# Side-chain changes in a nanobody against a Streptomyces carrier protein

The starting design was a nanobody modelled against one helical face of a type II peptidyl carrier protein from an unclassified Streptomyces. The effects on binding described here, like the structures, were computed and may be mistaken.

Target sequence: MIGPLWREEPDMRGASWDARLEAIVRENCPHLDDDVSLTADDLLVDLGLDSLAMAAIVVQTEETFGFVFPDDELTAETFATMGTVWEAVSRLLATAR

Starting nanobody: QVQLVESGGGLVQAGGSLRLSCAASGYTDNVFVYGWFRQAPGKEREGVAAMIVARGTALYADSVKGRFTISRDKGKNTVYLQMDSLKPEDTATYYCAAYVRLPSGRYTIQWGQGTQVTVSS

Co-folded model of the target and the binder:
């Protein structure tokens, strides 16, 4: 995920996430242009996320990463930003080990 | 491929209820999400309810949560949207949608033609 060089960012935005998750989110956010950088704090609803897109992201993420979101994770808060989605995915993958 | 036909729209007074139906026909085995979008004149289309087929989980827009219910009758291949406590701002064309998994691993969306819901005050 992270290349060989570290880079310290002083703000509270997340660092990096799995590229496969970003691809899934971009496919389901119609207001997110291909050339726009996605930050950990960008609100996905402002990028066109709705209930259908969220459901599609859930299914595609589960298939891609090999786990199942618990029902209590399927909330607007979990899918508020790229950062919150990645935090949930990372935590659930670590627990499944 | 799946084909979708909506019905059940109409004119209703505020506070009233309607049930929309979406009949799915053709090949449905590769549908992984059914849902409902709506679009009012001059506004962007927005997703209001979704159902993940594999586990029956429903997701809703905040604006309709507690008032709308998506459900599915597997035997009839029909998806419903029960709309209760309707408000004038719910006035829109409502579209059924199916997210269809392609052999490539990507997806496409099949749309119905839409049904008009008008809520008068």
């Amino acid at each position: 995920m992270i290349g060989p060089l570290w880079r310290e960012e002083p703000d509270m935005r997340g660092a990096s996430w799995d590229a496969r998750l970003e691809a899934i989110v971009r496919e389901n956010c119609p207001h997110l242009d291909d050339d726009v950088s996605l930050t950990a704090d960008d609100l996905l609803v402002d990028l066109g996320l709705d209930s259908l897109a969220m459901a599609a992201i859930v299914v595609q993420t589960e298939e891609t990463f090999g786990f199942v979101f618990p029902d209590d994770e399927l909330t607007a808060e979990t899918f508020a930003t790229m950062g919150t989605v990645w935090e949930a995915v990372s935590r659930l993958l670590a627990t499944a080990r | 491929q799946v084909q979708l036909v909506e019905s059940g729209g109409g004119l209703v007074q505020a506070g009233g209820s309607l049930r929309l139906s979406c009949a799915a026909s053709g090949y449905t085995d590769n549908v992984f999400v059914y849902g409902w979008f709506r679009q009012a004149p001059g506004k962007e289309r927005e997703g209001v309810a979704a159902m993940i087929v594999a586990r029956g989980t429903a997701l809703y827009a905040d604006s309709v949560k507690g008032r709308f219910t998506i459900s599915r009758d597997k035997g009839k291949n029909t998806v419903y949207l029960q709309m209760d406590s309707l408000k004038p701002e719910d006035t829109a064309t409502y579209y059924c949608a199916a997210y269809v998994r392609l052999p490539s691993g990507r997806y496409t969306i099949q749309w119905g033609q839409g049904t008009q819901v008008t809520v008068s005050s």

Residues are numbered sequentially along each chain, not by an antibody scheme. The nanobody's Phe32, Val33, Phe37, Ala50, Ile52, Leu59 and Tyr99 covered a largely nonpolar stretch of target helix from Leu52 to Val59. Around this patch, its Arg55, Arg101 and Arg106 formed salt bridges, while its framework hydrogen-bonded to the target's His31, Asp50 and Ser51. Each mutant was compared with the parent sequence, meaning the best design up to that point.

## Tryptophan in place of Ile52

Relative to the parent sequence, tryptophan in place of Ile52 made the predicted interaction much weaker. This CDR2 isoleucine had rested against the target's Ala55, Val58 and Val59. The mutant could not be placed reliably, perhaps because the indole ring was too bulky.

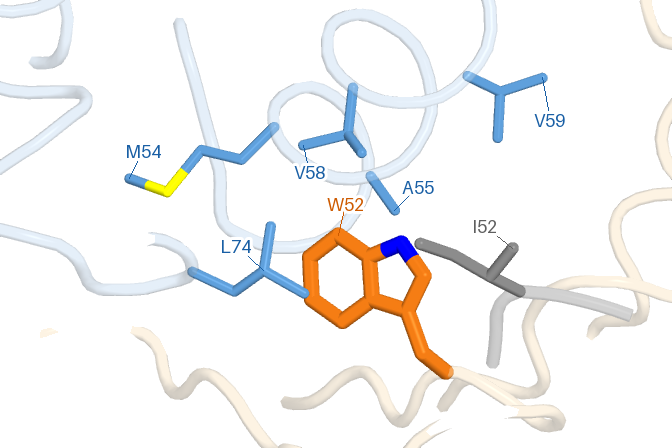
Tryptophan (orange) in place of Ile52 (gray), with target residues including Ala55, Val58 and Val59 in blue. These views use one predicted model apiece and draw its polar contacts as dashes; a bond that most other predictions lack is treated as absent in the text.

## Glutamate in place of Leu59

Glutamate in place of Leu59, also in CDR2, tended to worsen predicted binding sharply. Leucine had covered the target's Met54 and Ala55, a greasy surface that probably offered a carboxylate little. No dependable binding arrangement emerged.

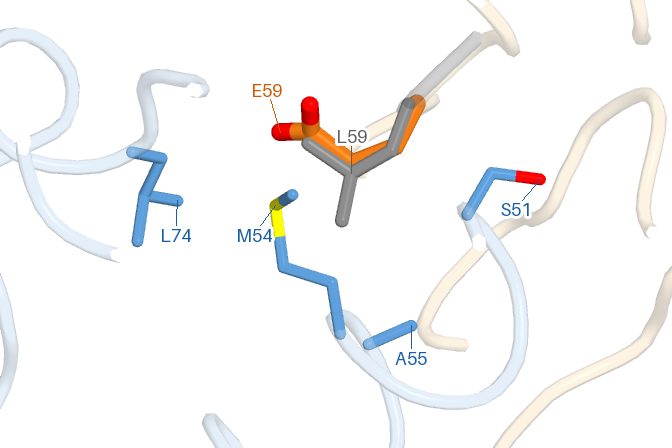
Glutamate in place of Leu59, laid onto the earlier pose beside target Met54 and Ala55.

## Serine in place of Arg55

Given serine in place of Arg55, the nanobody was expected to bind worse. The CDR2 arginine had formed salt bridges with the target's Glu62 and Asp71 and a hydrogen bond to the backbone of its Phe69. Serine, short and uncharged, kept no lasting contact.

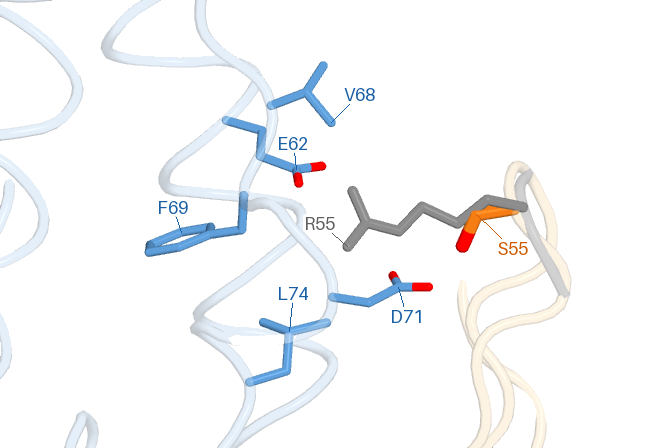
Serine in place of Arg55, with target Glu62, Phe69 and Asp71.

## Isoleucine in place of Phe32

Introducing isoleucine in place of Phe32 lowered predicted binding. The CDR1 ring had spanned the target's Ala56 and Val59, whereas isoleucine reached only Val59. New contacts elsewhere, including a hydrogen bond from the binder's Tyr99 to target Asn28, apparently did not compensate.

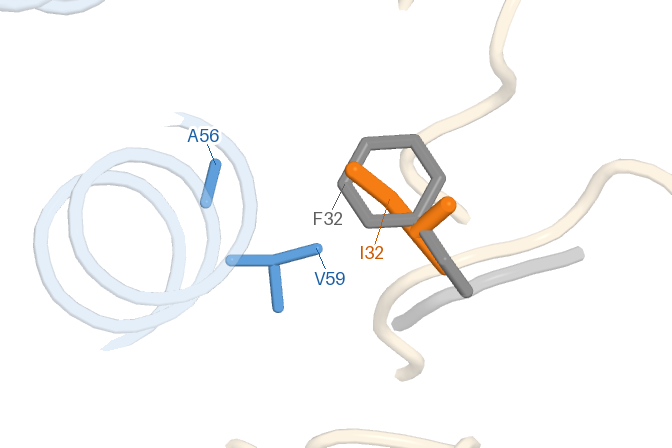
Isoleucine in place of Phe32, with target Ala56 and Val59.

## Glycine in place of Tyr107

The predicted consequence of glycine in place of Tyr107 was weakened binding. The CDR3 tyrosine had leaned against the target's Gln60. Glycine made a backbone hydrogen bond to target Glu27 but had no side chain to engage Gln60, which may have mattered more.

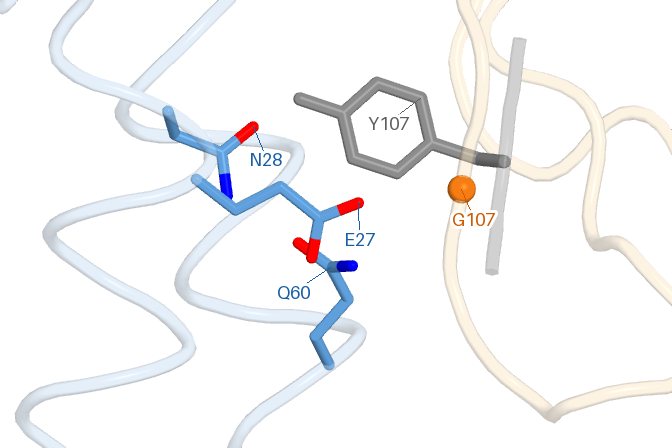
Glycine in place of Tyr107, with target Glu27, Asn28 and Gln60.

## Lysine in place of Gly35

Lysine in place of Gly35 left the modelled interaction far weaker than the parent's. This CDR1 glycine had only grazed the target's Leu52. The mutant had no trustworthy pose, possibly because a long, charged side chain crowded that leucine.

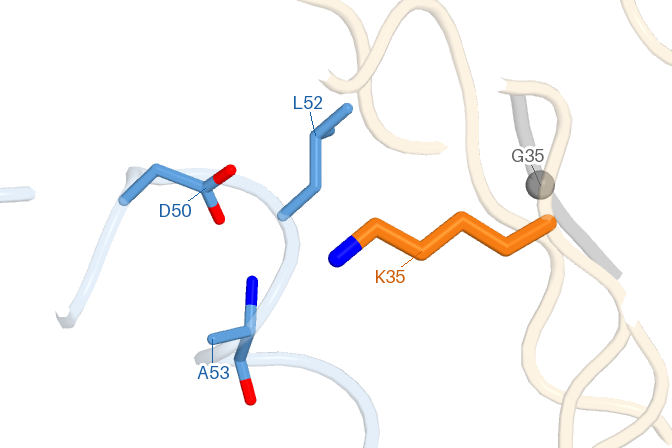
Lysine in place of Gly35, with target Asp50, Leu52 and Ala53.

## Histidine in place of Leu59

Histidine in place of Leu59 tended to make predicted binding much worse, and the mutant's placement was uncertain. Its flat, polar ring was probably a poor substitute for leucine against the target's Met54 and Ala55.

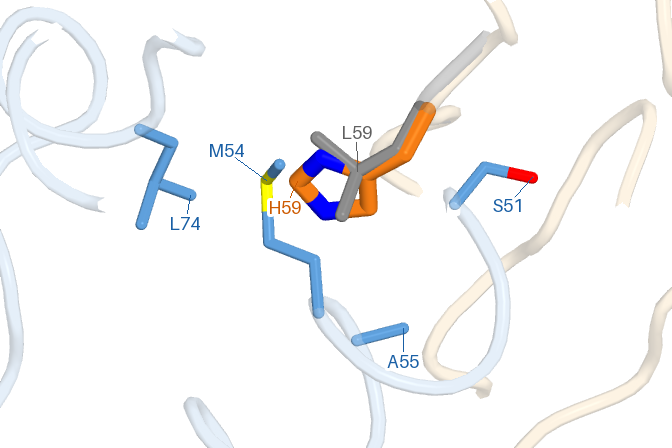
Histidine in place of Leu59, laid onto the earlier pose beside target Met54 and Ala55.

## Glutamine in place of Arg101

With glutamine in place of Arg101, the nanobody was predicted to bind far worse. The CDR3 arginine had paired with the target's Glu63. Glutamine can hydrogen-bond but cannot form a salt bridge, which may explain why no convincing complex was found.

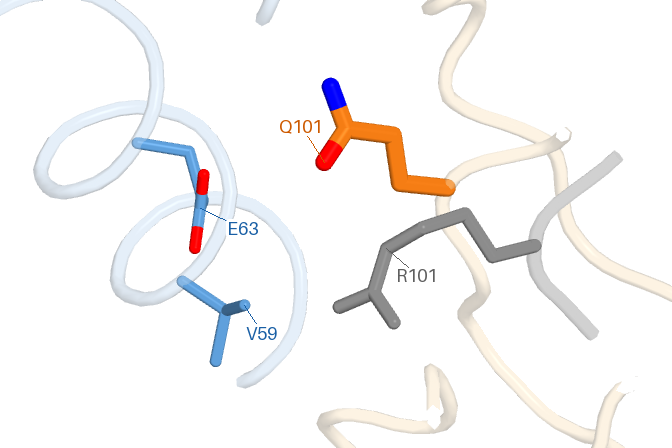
Glutamine in place of Arg101, with target Val59 and Glu63.

## Valine in place of Leu59

Introducing valine in place of Leu59 greatly lowered predicted binding and left the pose unresolved. Since valine is also hydrophobic, polarity alone could not explain the results at this position. Leucine's length and shape seemed to matter for covering the target's Met54 and Ala55.

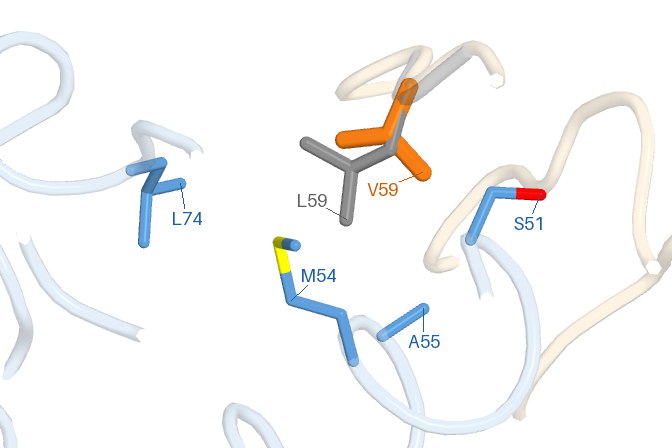
Valine in place of Leu59, laid onto the earlier pose beside target Met54 and Ala55.

## Phenylalanine in place of Arg55

The computed consequence of phenylalanine in place of Arg55 was severely weakened binding, with no reliable pose. Like serine, it lacked the charge to pair with the target's Glu62 and Asp71. Putting a bulky nonpolar ring beside those acids may have added to the cost.

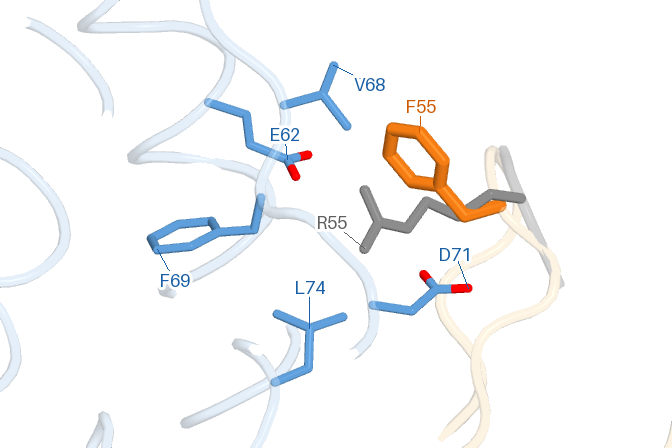
Phenylalanine in place of Arg55, laid onto the earlier pose beside target Glu62, Phe69 and Asp71.

## Glutamine in place of Tyr107

Relative to the parent sequence, glutamine in place of Tyr107 made the predicted interaction stronger. Where tyrosine had simply rested on the target's Gln60, glutamine hydrogen-bonded to both Gln60 and Asn28. It also lay against target Glu27 and made a backbone hydrogen bond to it. Glycine had managed that backbone bond too, so the gain probably came from the amide side chain, which suited these polar neighbors. This mutant became the parent sequence.

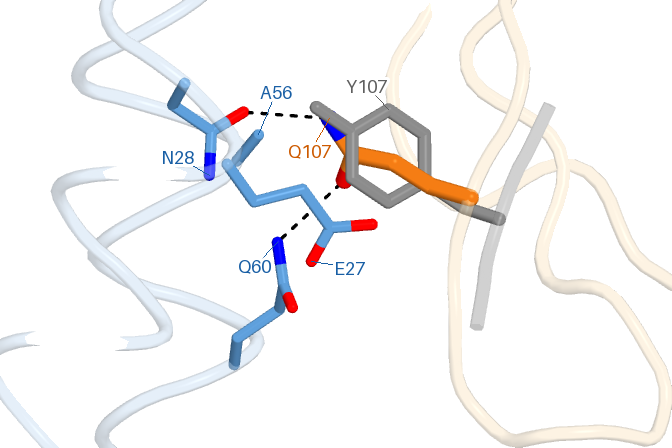
Glutamine in place of Tyr107, with target Glu27, Asn28 and Gln60.

## Proline in place of Thr108

Proline in place of Thr108 tended to leave predicted binding alone. Neither residue held a steady contact with the target from this CDR3 position. The neighboring Gln107 lost its packing against target Glu27 and its hydrogen bond to Asn28, at little apparent cost. The parent kept its threonine.

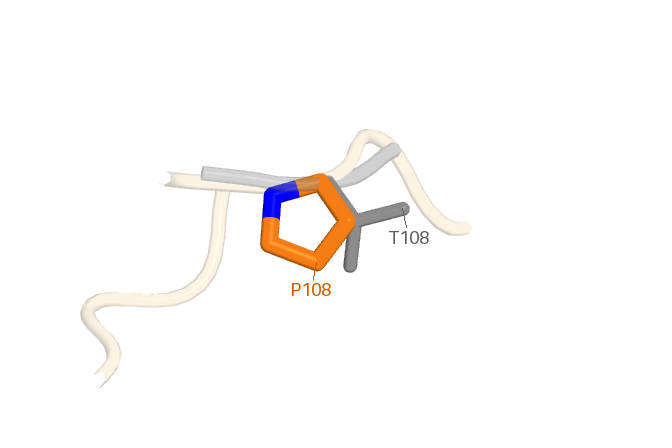
Proline in place of Thr108, with no target residue near enough to draw.

## Aspartate in place of Phe32

Given aspartate in place of Phe32, the nanobody was expected to bind much worse. Like isoleucine, aspartate touched the target's Val59 but missed Ala56, and it also brought a charge to a nonpolar surface. The disturbance seemed to spread: the binder's Gly47 lost its backbone bond to target Ser51, and Gln107 gave up target Glu27 while settling against Gln60.

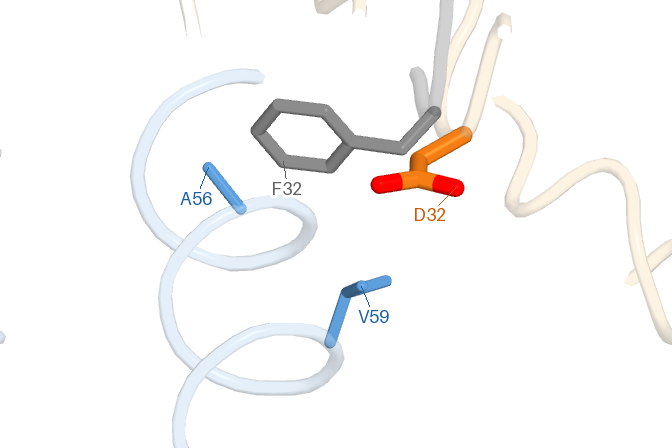
Aspartate in place of Phe32, with target Ala56 and Val59.

## Valine in place of Arg101

Introducing valine in place of Arg101 steeply lowered predicted binding, and the mutant found no credible position on the target. Polar glutamine and nonpolar valine had now fared alike, suggesting that a long, positively charged side chain was needed opposite the target's Glu63.

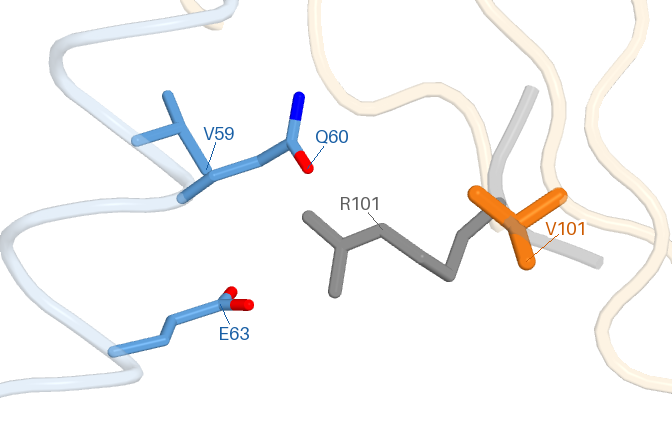
Valine in place of Arg101, laid onto the earlier pose near target Val59, Gln60 and Glu63.

## Leucine in place of Ile109

The predicted consequence of leucine in place of Ile109 was strengthened binding. Neither side chain touched the target consistently, so the contacts did not explain the gain, though an effect on CDR3's shape was possible. Leu109 joined Gln107 in the parent sequence.

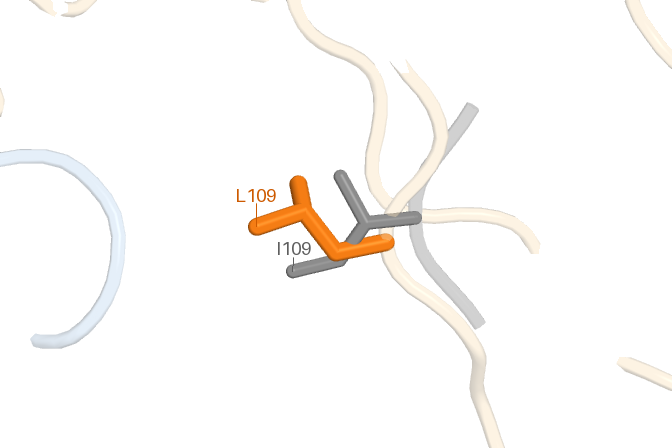
Leucine in place of Ile109, with no target residue near enough to draw.

## Glutamate in place of Gly35

Glutamate in place of Gly35 made the modelled interaction far weaker than the parent's, leaving no dependable pose. Both charge signs had now been costly here. There may have been too little room beside the target's Leu52, or too little tolerance for a buried charge.

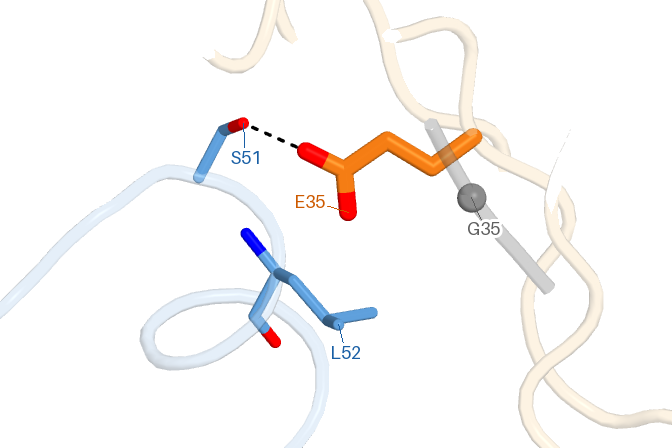
Glutamate in place of Gly35, with target Ser51 and Leu52.

## Proline in place of Thr108, alongside Leu109

On the parent carrying Leu109, proline in place of Thr108 tended to improve predicted binding. Position 108 still made no lasting target contact, and Gln107 again lost its hydrogen bond to target Asn28, so the contacts offered no explanation. Proline restricts the backbone and may have suited the loop better beside leucine than beside isoleucine. The change was kept.

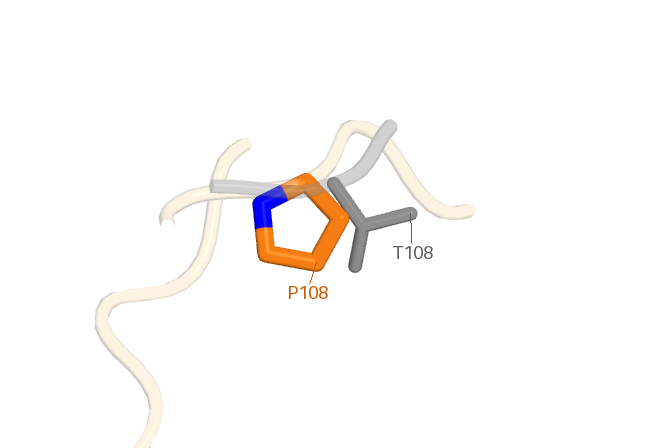
Proline in place of Thr108, with no target residue close enough to appear.

## The resulting design

The best design overall carried Gln107, Pro108 and Leu109, and was predicted, with a confidently modelled interface, to bind far better than the starting nanobody.

Final nanobody: QVQLVESGGGLVQAGGSLRLSCAASGYTDNVFVYGWFRQAPGKEREGVAAMIVARGTALYADSVKGRFTISRDKGKNTVYLQMDSLKPEDTATYYCAAYVRLPSGRQPLQWGQGTQVTVSS

The hydrophobic center remained, with added contacts from the binder's Ala97 to target Leu52 and from its Leu59 to target Leu74. Its Thr57 also hydrogen-bonded to target Asp71. Gln107 now packed against and hydrogen-bonded to target Gln60, while the original salt bridge from the binder's Arg106 to target Glu27 no longer featured.

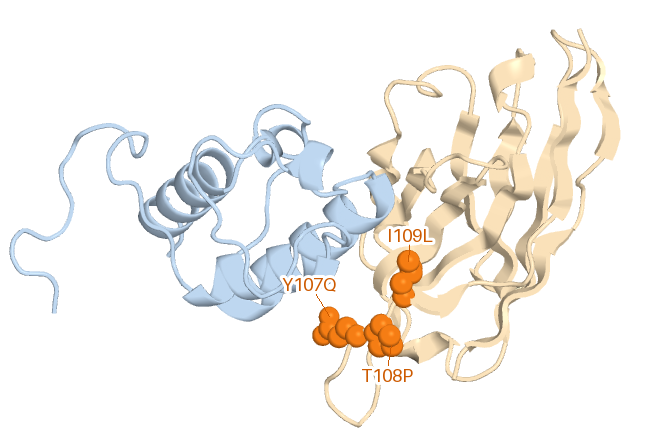
The final complex, with the target in pale blue, the nanobody in pale orange and side chains that differ from the start as orange spheres.

## What this target wants from a binder

The predictions favored closely fitted nonpolar side chains over the target helix from Leu52 to Val59. On the binder, that meant phenylalanine at 32, isoleucine at 52 and leucine at 59, with glycine at 35 leaving room beside target Leu52. Polar or charged replacements fared poorly in this patch, as did hydrophobic ones of a different size or shape.

At the rim, the models favored arginine at binder position 55 for the target's Glu62 and Asp71, arginine at 101 for its Glu63, and glutamine at 107 for its Gln60. Neutralizing either arginine or stripping the side chain from 107 looked best avoided. Away from direct contact, the predictions preferred leucine at binder position 109, and proline at 108 once that leucine was present.